# Shaping a minibinder for a Maribrevibacterium hydrolase

The starting design is a 69-residue minibinder that lays its first strand alongside a strand of the target, a hydrolase from Maribrevibacterium harenarium.

Target sequence: MKNFNTQLSLALGVKVTPITLAYMKEMEVDGRRRPPPKLVTLVDEVIAQLPKNAEVVLIGKSMGARIALEIAARIPVKCCIALGFPFHPVGKPEKSRLHHFNGLGNTPCVVFQGNRDKFGDPSWLSGVELPESVTLKWLSGLDHDFQGLKREGYCAVEVMKYLVEEVVPWCTGKIED

Starting design: MEIFSSDAEDKQIFKVYKDGKKLTAIMNIDDDVWEMEILELDKNGNVLSSKIISVEEFMKEYGDYIIPD

Co-folded model of the target and the binder:
């Protein structure tokens, strides 16, 4: 995520501010692994760091994508960008997390999802209807961490470059004057 | 326009090594229940013991013994 944020910032000429959650910062300080707090606690923490008088774009990876969607349901944001949305827990496809998308209204949301992602693949999503404001973009051959098989010719640098290029128009809006 | 990014693992399973025993802790974060199921498994993966405790109790008893996967 750090290199992705840097490359996206360079492509846009706009700062991309990483938010490190407090429980993760505590792990860095004391070296003690711990489970995250409840999702609502994480959502409240991120909202408190957002500017109140500026146009905001949210980018979330994995649980960060769940946080971004919940924020967009509570306050106005320009766009939500999900990098690997965890549609259900691994091994528990019956436990749908689709409700995160229900509060978007007209807020644009794009989901970039590897088609080998164990948190939600094309088979699982084939019977799913997402709100009209949501665009789903499959990434062929990639898993939840956007890694492809080495024998299939995947290169981490090229994958990241592709993701940055695909994300740019969502940050700027598709109509630029 | 300001862009904010957040990256966090959607992790539910934690490994614990305490008193010579390797335990598996499964977090239930998808329900309103904030609990950990603590499993002791044999070498074949059969459940030898199981208990459910709060996340707070888990951190008090096992927090220092969480190990990498």
């Amino acid at each position: 995520m750090k290199n992705f944020n840097t490359q996206l910032s360079l492509a846009l000429g706009v700062k991309v501010t990483p938010i490190t959650l407090a429980y993760m910062k505590e792990m860095e300080v004391d070296g003690r692994r711990r489970p995250p707090p409840k999702l609502v606690t994480l959502v409240d923490e991120v909202i408190a760091q957002l500017p109140k008088n500026a146009e905001v774009v949210l980018i979330g990876k994995s649980m960060g994508a769940r946080i971004a969607l919940e924020i967009a349901a509570r306050i106005p944001v320009k766009c939500c960008i999900a990098l690997g949305f965890p549609f259900h827990p691994v091994g528990k496809p019956e436990k749908s997390r689709l409700h995160h998308f229900n509060g978007l209204g007209n807020t644009p949301c794009v989901v970039f999802q590897g088609n080998r992602d164990k948190f939600g693949d094309p088979s699982w999503l084939s019977g799913v209807e997402l709100p009209e404001s949501v665009t789903l973009k499959w990434l062929s051959g990639l898993d939840h961490d956007f890694q492809g098989l080495k024998r299939e010719g995947y290169c981490a640098v090229e994958v990241m470059k592709y993701l940055v290029e695909e994300v740019v128009p969502w940050c700027t809006g598709k109509i630029e004057d | 326009m300001e862009i904010f990014s957040s990256d966090a693992e959607d992790k539910q399973i934690f490994k614990v090594y305490k008193d010579g025993k390797k335990l598996t802790a499964i977090m239930n974060i998808d329900d309103d229940v904030w609990e950990m199921e603590i499993l002791e498994l044999d070498k074949n993966g059969n459940v030898l013991s199981s208990k459910i405790i709060s996340v707070e109790e888990f951190m008090k008893e096992y927090g220092d013994y969480i190990i990498p996967d």

Backbone hydrogen bonds tie this binder strand to target E55, V57, I59 and K61 on one side and T17 and I19 on the other. Binder I3 and F4 rest against mostly nonpolar residues, and binder D10 forms salt bridges with target R66 and R97. Binder F14, M27, W34 and M59 meet the target's arginine- and proline-rich loop, R32 to K38.

All structures and outcomes here are computed, not measured in a laboratory. Each variant is built from, and compared with, the best design so far, called the template.

## 1. S6→L/W34→Q

What happens with leucine in the first strand and glutamine replacing a loop tryptophan?

Prediction: A gain, and this variant becomes the template. L6 keeps serine's backbone bonds and adds contact with target I19, V46, G64, I67 and A68, plausibly filling a nonpolar pocket. Where W34 leaned on target P37 and K38, Q34 hydrogen-bonds to the backbone from P36 to K38. Either substitution could be responsible.

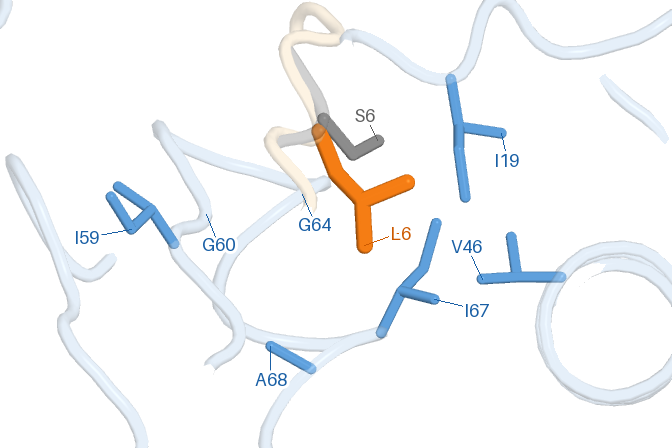
S6→L near target I19, V46 and I67, with the old side chain gray, the new one orange and target residues blue. The close-ups each come from a single predicted structure, whose polar contacts are dashed; only those that persist from model to model count as bonds in the text.

## 2. I3→F/S5→L

Do larger nonpolar side chains along this strand matter?

Prediction: The variant scores about level with the template, which stays. F3 reaches target L12 but loses I59. L5 trades serine's hydrogen bond to target N5 for packing against target M1, N5 and I59. The backbone pairing survives, and the exchanges may simply cancel.

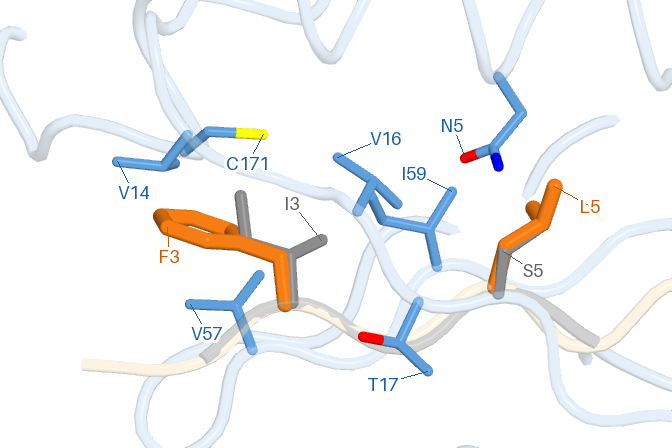
I3→F/S5→L among target N5, V14, V16, V57 and I59.

## 3. L6→F/M27→V

How does a ring at position 6 fare alongside a shorter residue 27?

Prediction: The pair is disfavored by the calculation. F6 touches all of leucine's partners plus target G60, while V27 gives up most of methionine's contact with target P35 and P36. The ring may crowd the pocket, though the two effects cannot be separated.

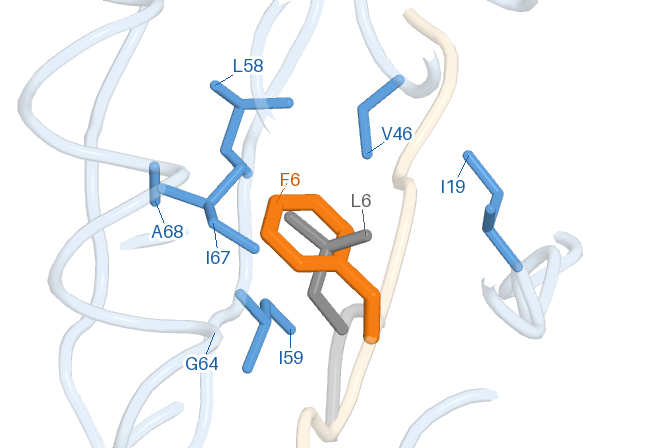
L6→F beside target I19, V46, G64, I67 and A68.

## 4. M1→E/D10→S

What if the binder gains an acid at its tip and gives one up in a loop?

Prediction: The change is expected to hurt. E1 leaves target V57 and C171 for a salt bridge with K78. S10 hydrogen-bonds to target S62 and M63 but lacks aspartate's salt bridges to R66 and R97. A neutral hydroxyl is probably a poor replacement beside these arginines.

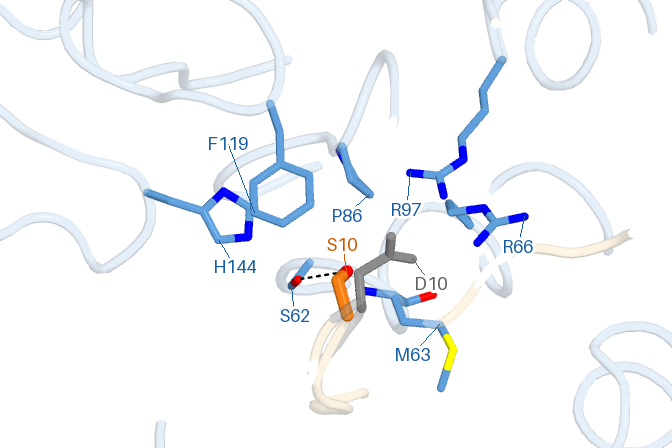
D10→S with target S62, M63, R66 and R97.

## 5. D7→L/A8→L

What do two leucines do at the end of the first strand?

Prediction: The variant scores below the template. L8 extends alanine's contact with target M63 to L21, M24 and G64. L7 swaps target M1 for target F4 and stays against K61. Removing a negative charge beside that lysine may cost more than the added packing returns.

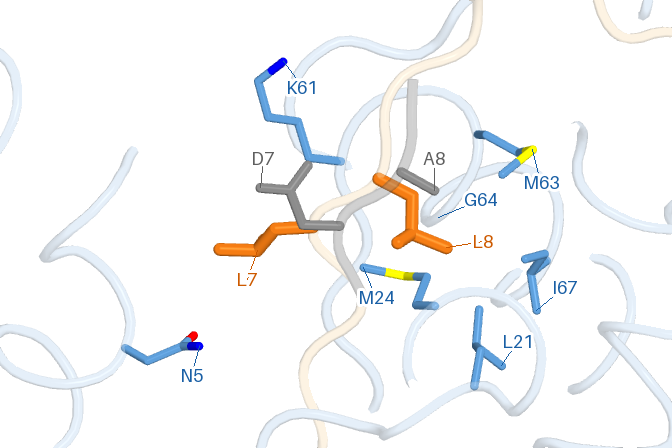
D7→L/A8→L near target L21, M24, K61 and M63.

## 6. I3→T/F14→E/I29→V

How does the design respond when three hydrophobic residues become smaller or more polar?

Prediction: Modelled binding is reduced. T3 loses isoleucine's contacts with target V14 and C171. E14 gains a salt bridge to target R33 but lets go of R34 and P35, and V29 no longer reaches target P36. Thinner nonpolar packing is a likely cause, although no single substitution can be blamed.

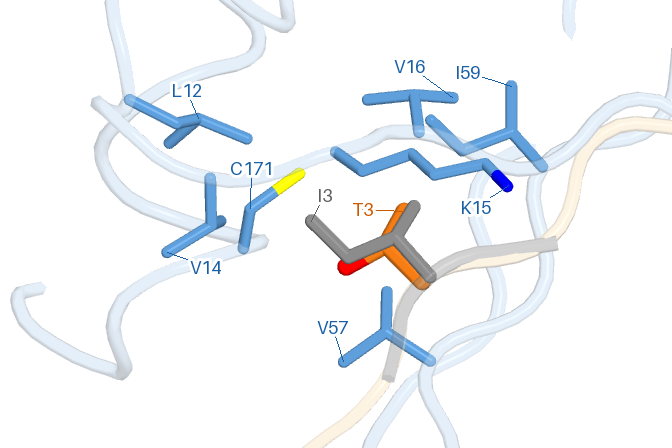
I3→T among target V14, V16, V57, I59 and C171.

## 7. D7→E/A8→L/M27→F

What about a longer acid at 7, leucine at 8 and phenylalanine at 27?

Prediction: The calculation favors this variant, making it the new template. E7 keeps aspartate's contacts with target M1 and K61, L8 adds target Y23, and F27 covers target P35 and P36 as methionine did. Nearby, binder E9 gains a salt bridge to target K61, though it also approaches the like-charged D145. Since L8 also appears in variant 5, the different outcome presumably comes from position 7, position 27 or both.

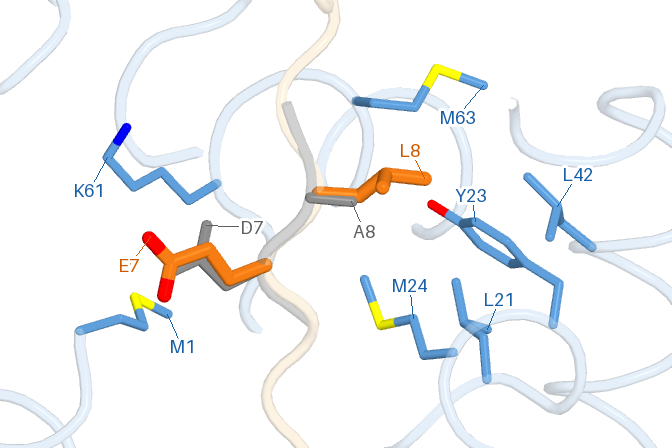
D7→E/A8→L with target M1, Y23, K61 and M63.

## 8. F14→Y/D69→I

What follows from adding a hydroxyl to F14 and making the last side chain nonpolar?

Prediction: A loss against the template. Y14 retains the ring's contacts with target R33, R34 and P35 and adds a hydrogen bond to the R34 backbone. I69 only grazes target R33, where aspartate formed a salt bridge. Losing that charge pair may outweigh the new bond.

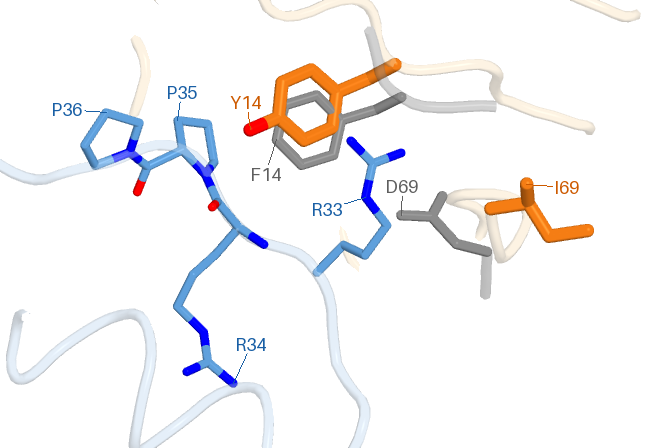
F14→Y/D69→I along target R33 to P36.

## 9. E7→D/V55→F

What if position 7 returns to aspartate while the helix gains a ring?

Prediction: The variant scores far below the template. D7 still touches target M1 and K61, and F55 adds target R34 to valine's contact with P35. Elsewhere, binder D10 loses target M63, and binder I13 loses its backbone hydrogen bond to target R33. These modest shifts do not clearly explain so large a drop.

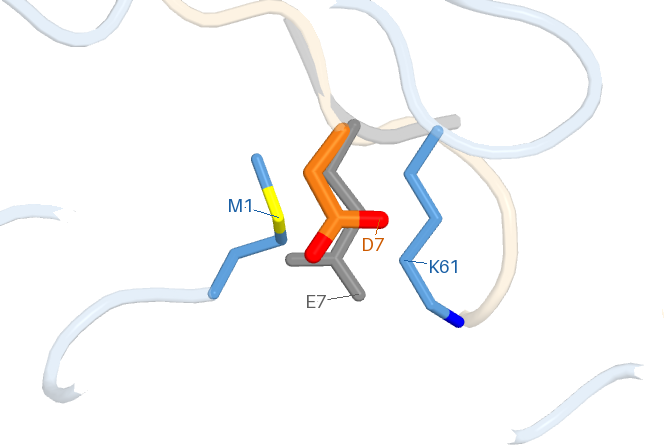
E7→D beside target M1 and K61.

## 10. E9→F/F27→L

How do phenylalanine at 9 and leucine at 27 compare with the template?

Prediction: Computed binding is sharply reduced. F9 removes the like-charge pairing with target D145, but it also forfeits the salt bridge to K61 and finds little to rest on. L27 keeps target P36 and loses P35. The missing charge at 9 is a plausible cause, though it is not isolated.

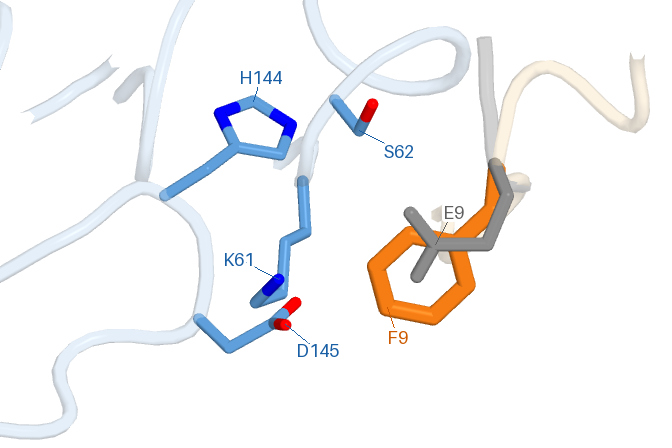
E9→F near target K61, S62, H144 and D145.

## 11. F14→S/G63→S

What is the effect of serine at both 14 and 63?

Prediction: A large loss. S14 offers a hydrogen bond to target R33 in place of a ring lying across R33, R34 and P35. The salt bridge from binder E9 to target K61 also disappears. Binder position 63 has no lasting target contact either way, so the missing ring is the likelier cause, although replacing glycine could strain the binder's loop.

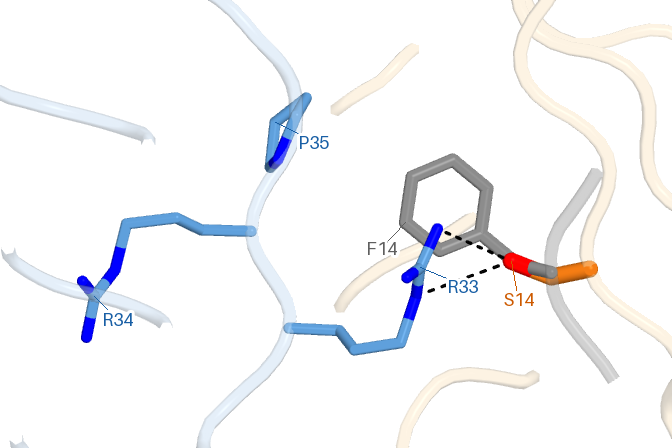
F14→S against target R33, R34 and P35.

## 12. S5→F/N28→H

Does a ring at 5, paired with histidine at 28, change anything?

Prediction: Expected binding is essentially unchanged, and the template stays. F5 exchanges the hydrogen bond to target N5 for packing against target F4, N5, I59 and K61. Binder residue 28 merely brushes the target before and after. As in variant 2, extra bulk at position 5 brings no evident advantage.

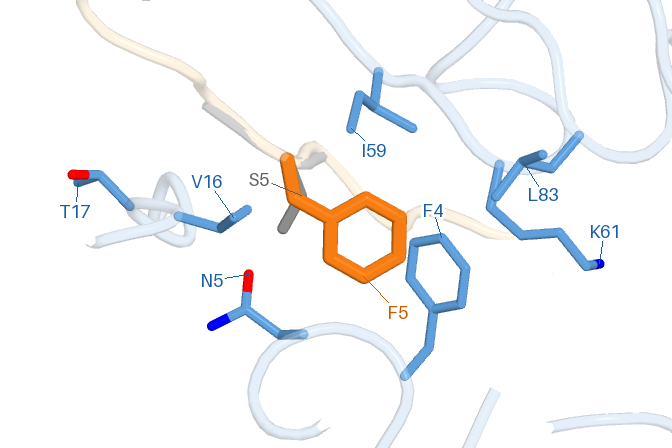
S5→F among target F4, N5, I59 and K61.

## 13. K11→R/F27→A

What happens when lysine 11 becomes arginine and residue 27 shrinks to alanine?

Prediction: The calculation has no clear preference, so the template is kept. R11 settles against target V90 and F119, where lysine only skimmed F119, while A27 loses most contact with target P35 and P36. Either the ring at 27 is dispensable or the arginine compensates for it.

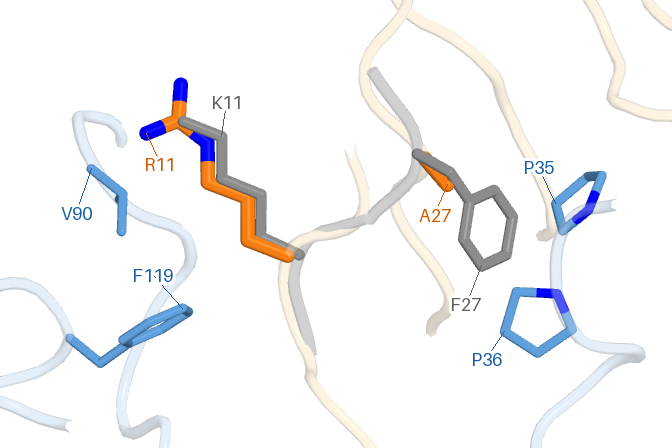
K11→R/F27→A with target P35, P36, V90 and F119.

## 14. D10→P/F27→W/D32→H

How does replacing two loop aspartates fare, together with a larger ring at 27?

Prediction: The combination is strongly disfavored. P10 touches target P36 and M63 but abandons P86, F119 and the salt bridges to R66 and R97. W27 keeps phenylalanine's partners, and H32 loses a faint contact with target K38. Together with variant 4, this suggests that D10 matters, though it is never changed alone.

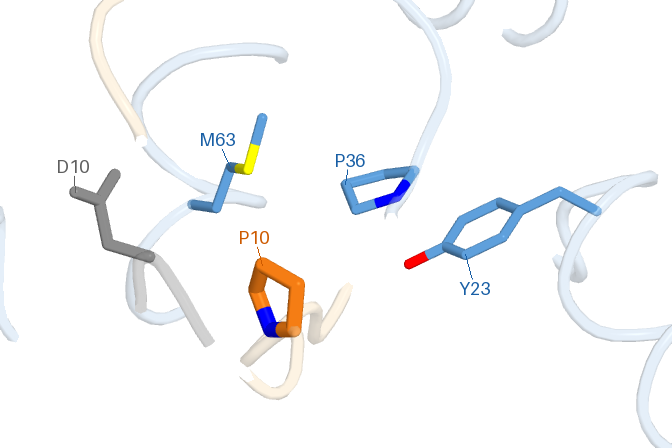
D10→P near target Y23, P36 and M63, with the old binder laid onto the new pose.

## 15. I29→P

What does a single proline do in the loop after the third strand?

Prediction: Modelled binding is improved, and the substitution is kept. P29 retains the backbone hydrogen bond to target R97 but loses the one to R66, along with isoleucine's packing against P36 and M63. Meanwhile binder L8, K11 and N28 gain contact with target P36, V90 and P89, respectively. Proline restricts the backbone and may hold the loop in a shape that seats other residues better.

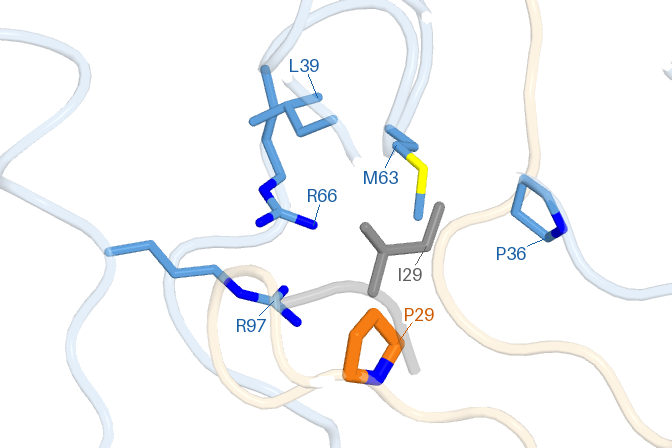
I29→P near target P36, L39, M63, R66 and R97.

## What this target wants

The best design carries S6→L/D7→E/A8→L/M27→F/I29→P/W34→Q. It scores far above the start, and its interface is predicted with confidence.

Final design: MEIFSLELEDKQIFKVYKDGKKLTAIFNPDDDVQEMEILELDKNGNVLSSKIISVEEFMKEYGDYIIPD

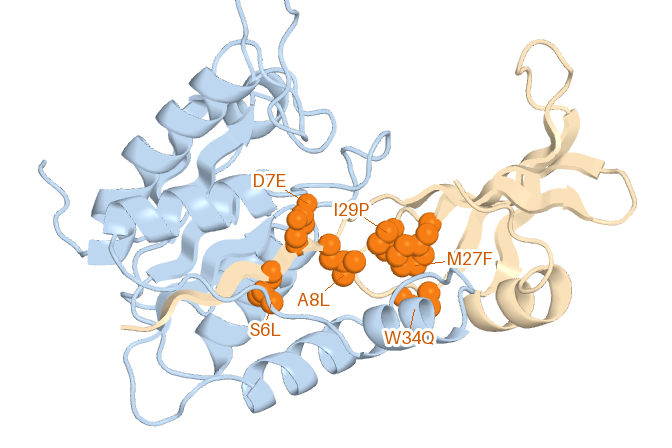
The final complex, with the target pale blue, the binder pale orange and side chains that differ from the start as orange spheres.

Most substitutions come in groups, so the lessons for individual positions are largely inferred. The predictions favor a backbone-paired first strand with hydrophobic side chains at 3, 4, 6 and 8, including leucine at 6 against target I19, V46 and I67. They favor acids next: glutamates at 7 and 9 near target K61, and aspartate at 10 facing target R66 and R97.

Along the target's R32 to K38 loop, the preferred binder offers phenylalanine at 14 for packing, glutamine at 34 for hydrogen bonding and aspartate at 69 for a salt bridge. Proline at binder position 29 is the only substitution shown to be favored on its own. Position 5 appears tolerant, and position 27 shows no simple size preference.

The calculation disfavors variants that strip away those acids, make 3 or 14 small or polar, or put a ring at 6 or 55. Added contact alone does not assure a predicted gain, especially when a salt bridge is given up for it.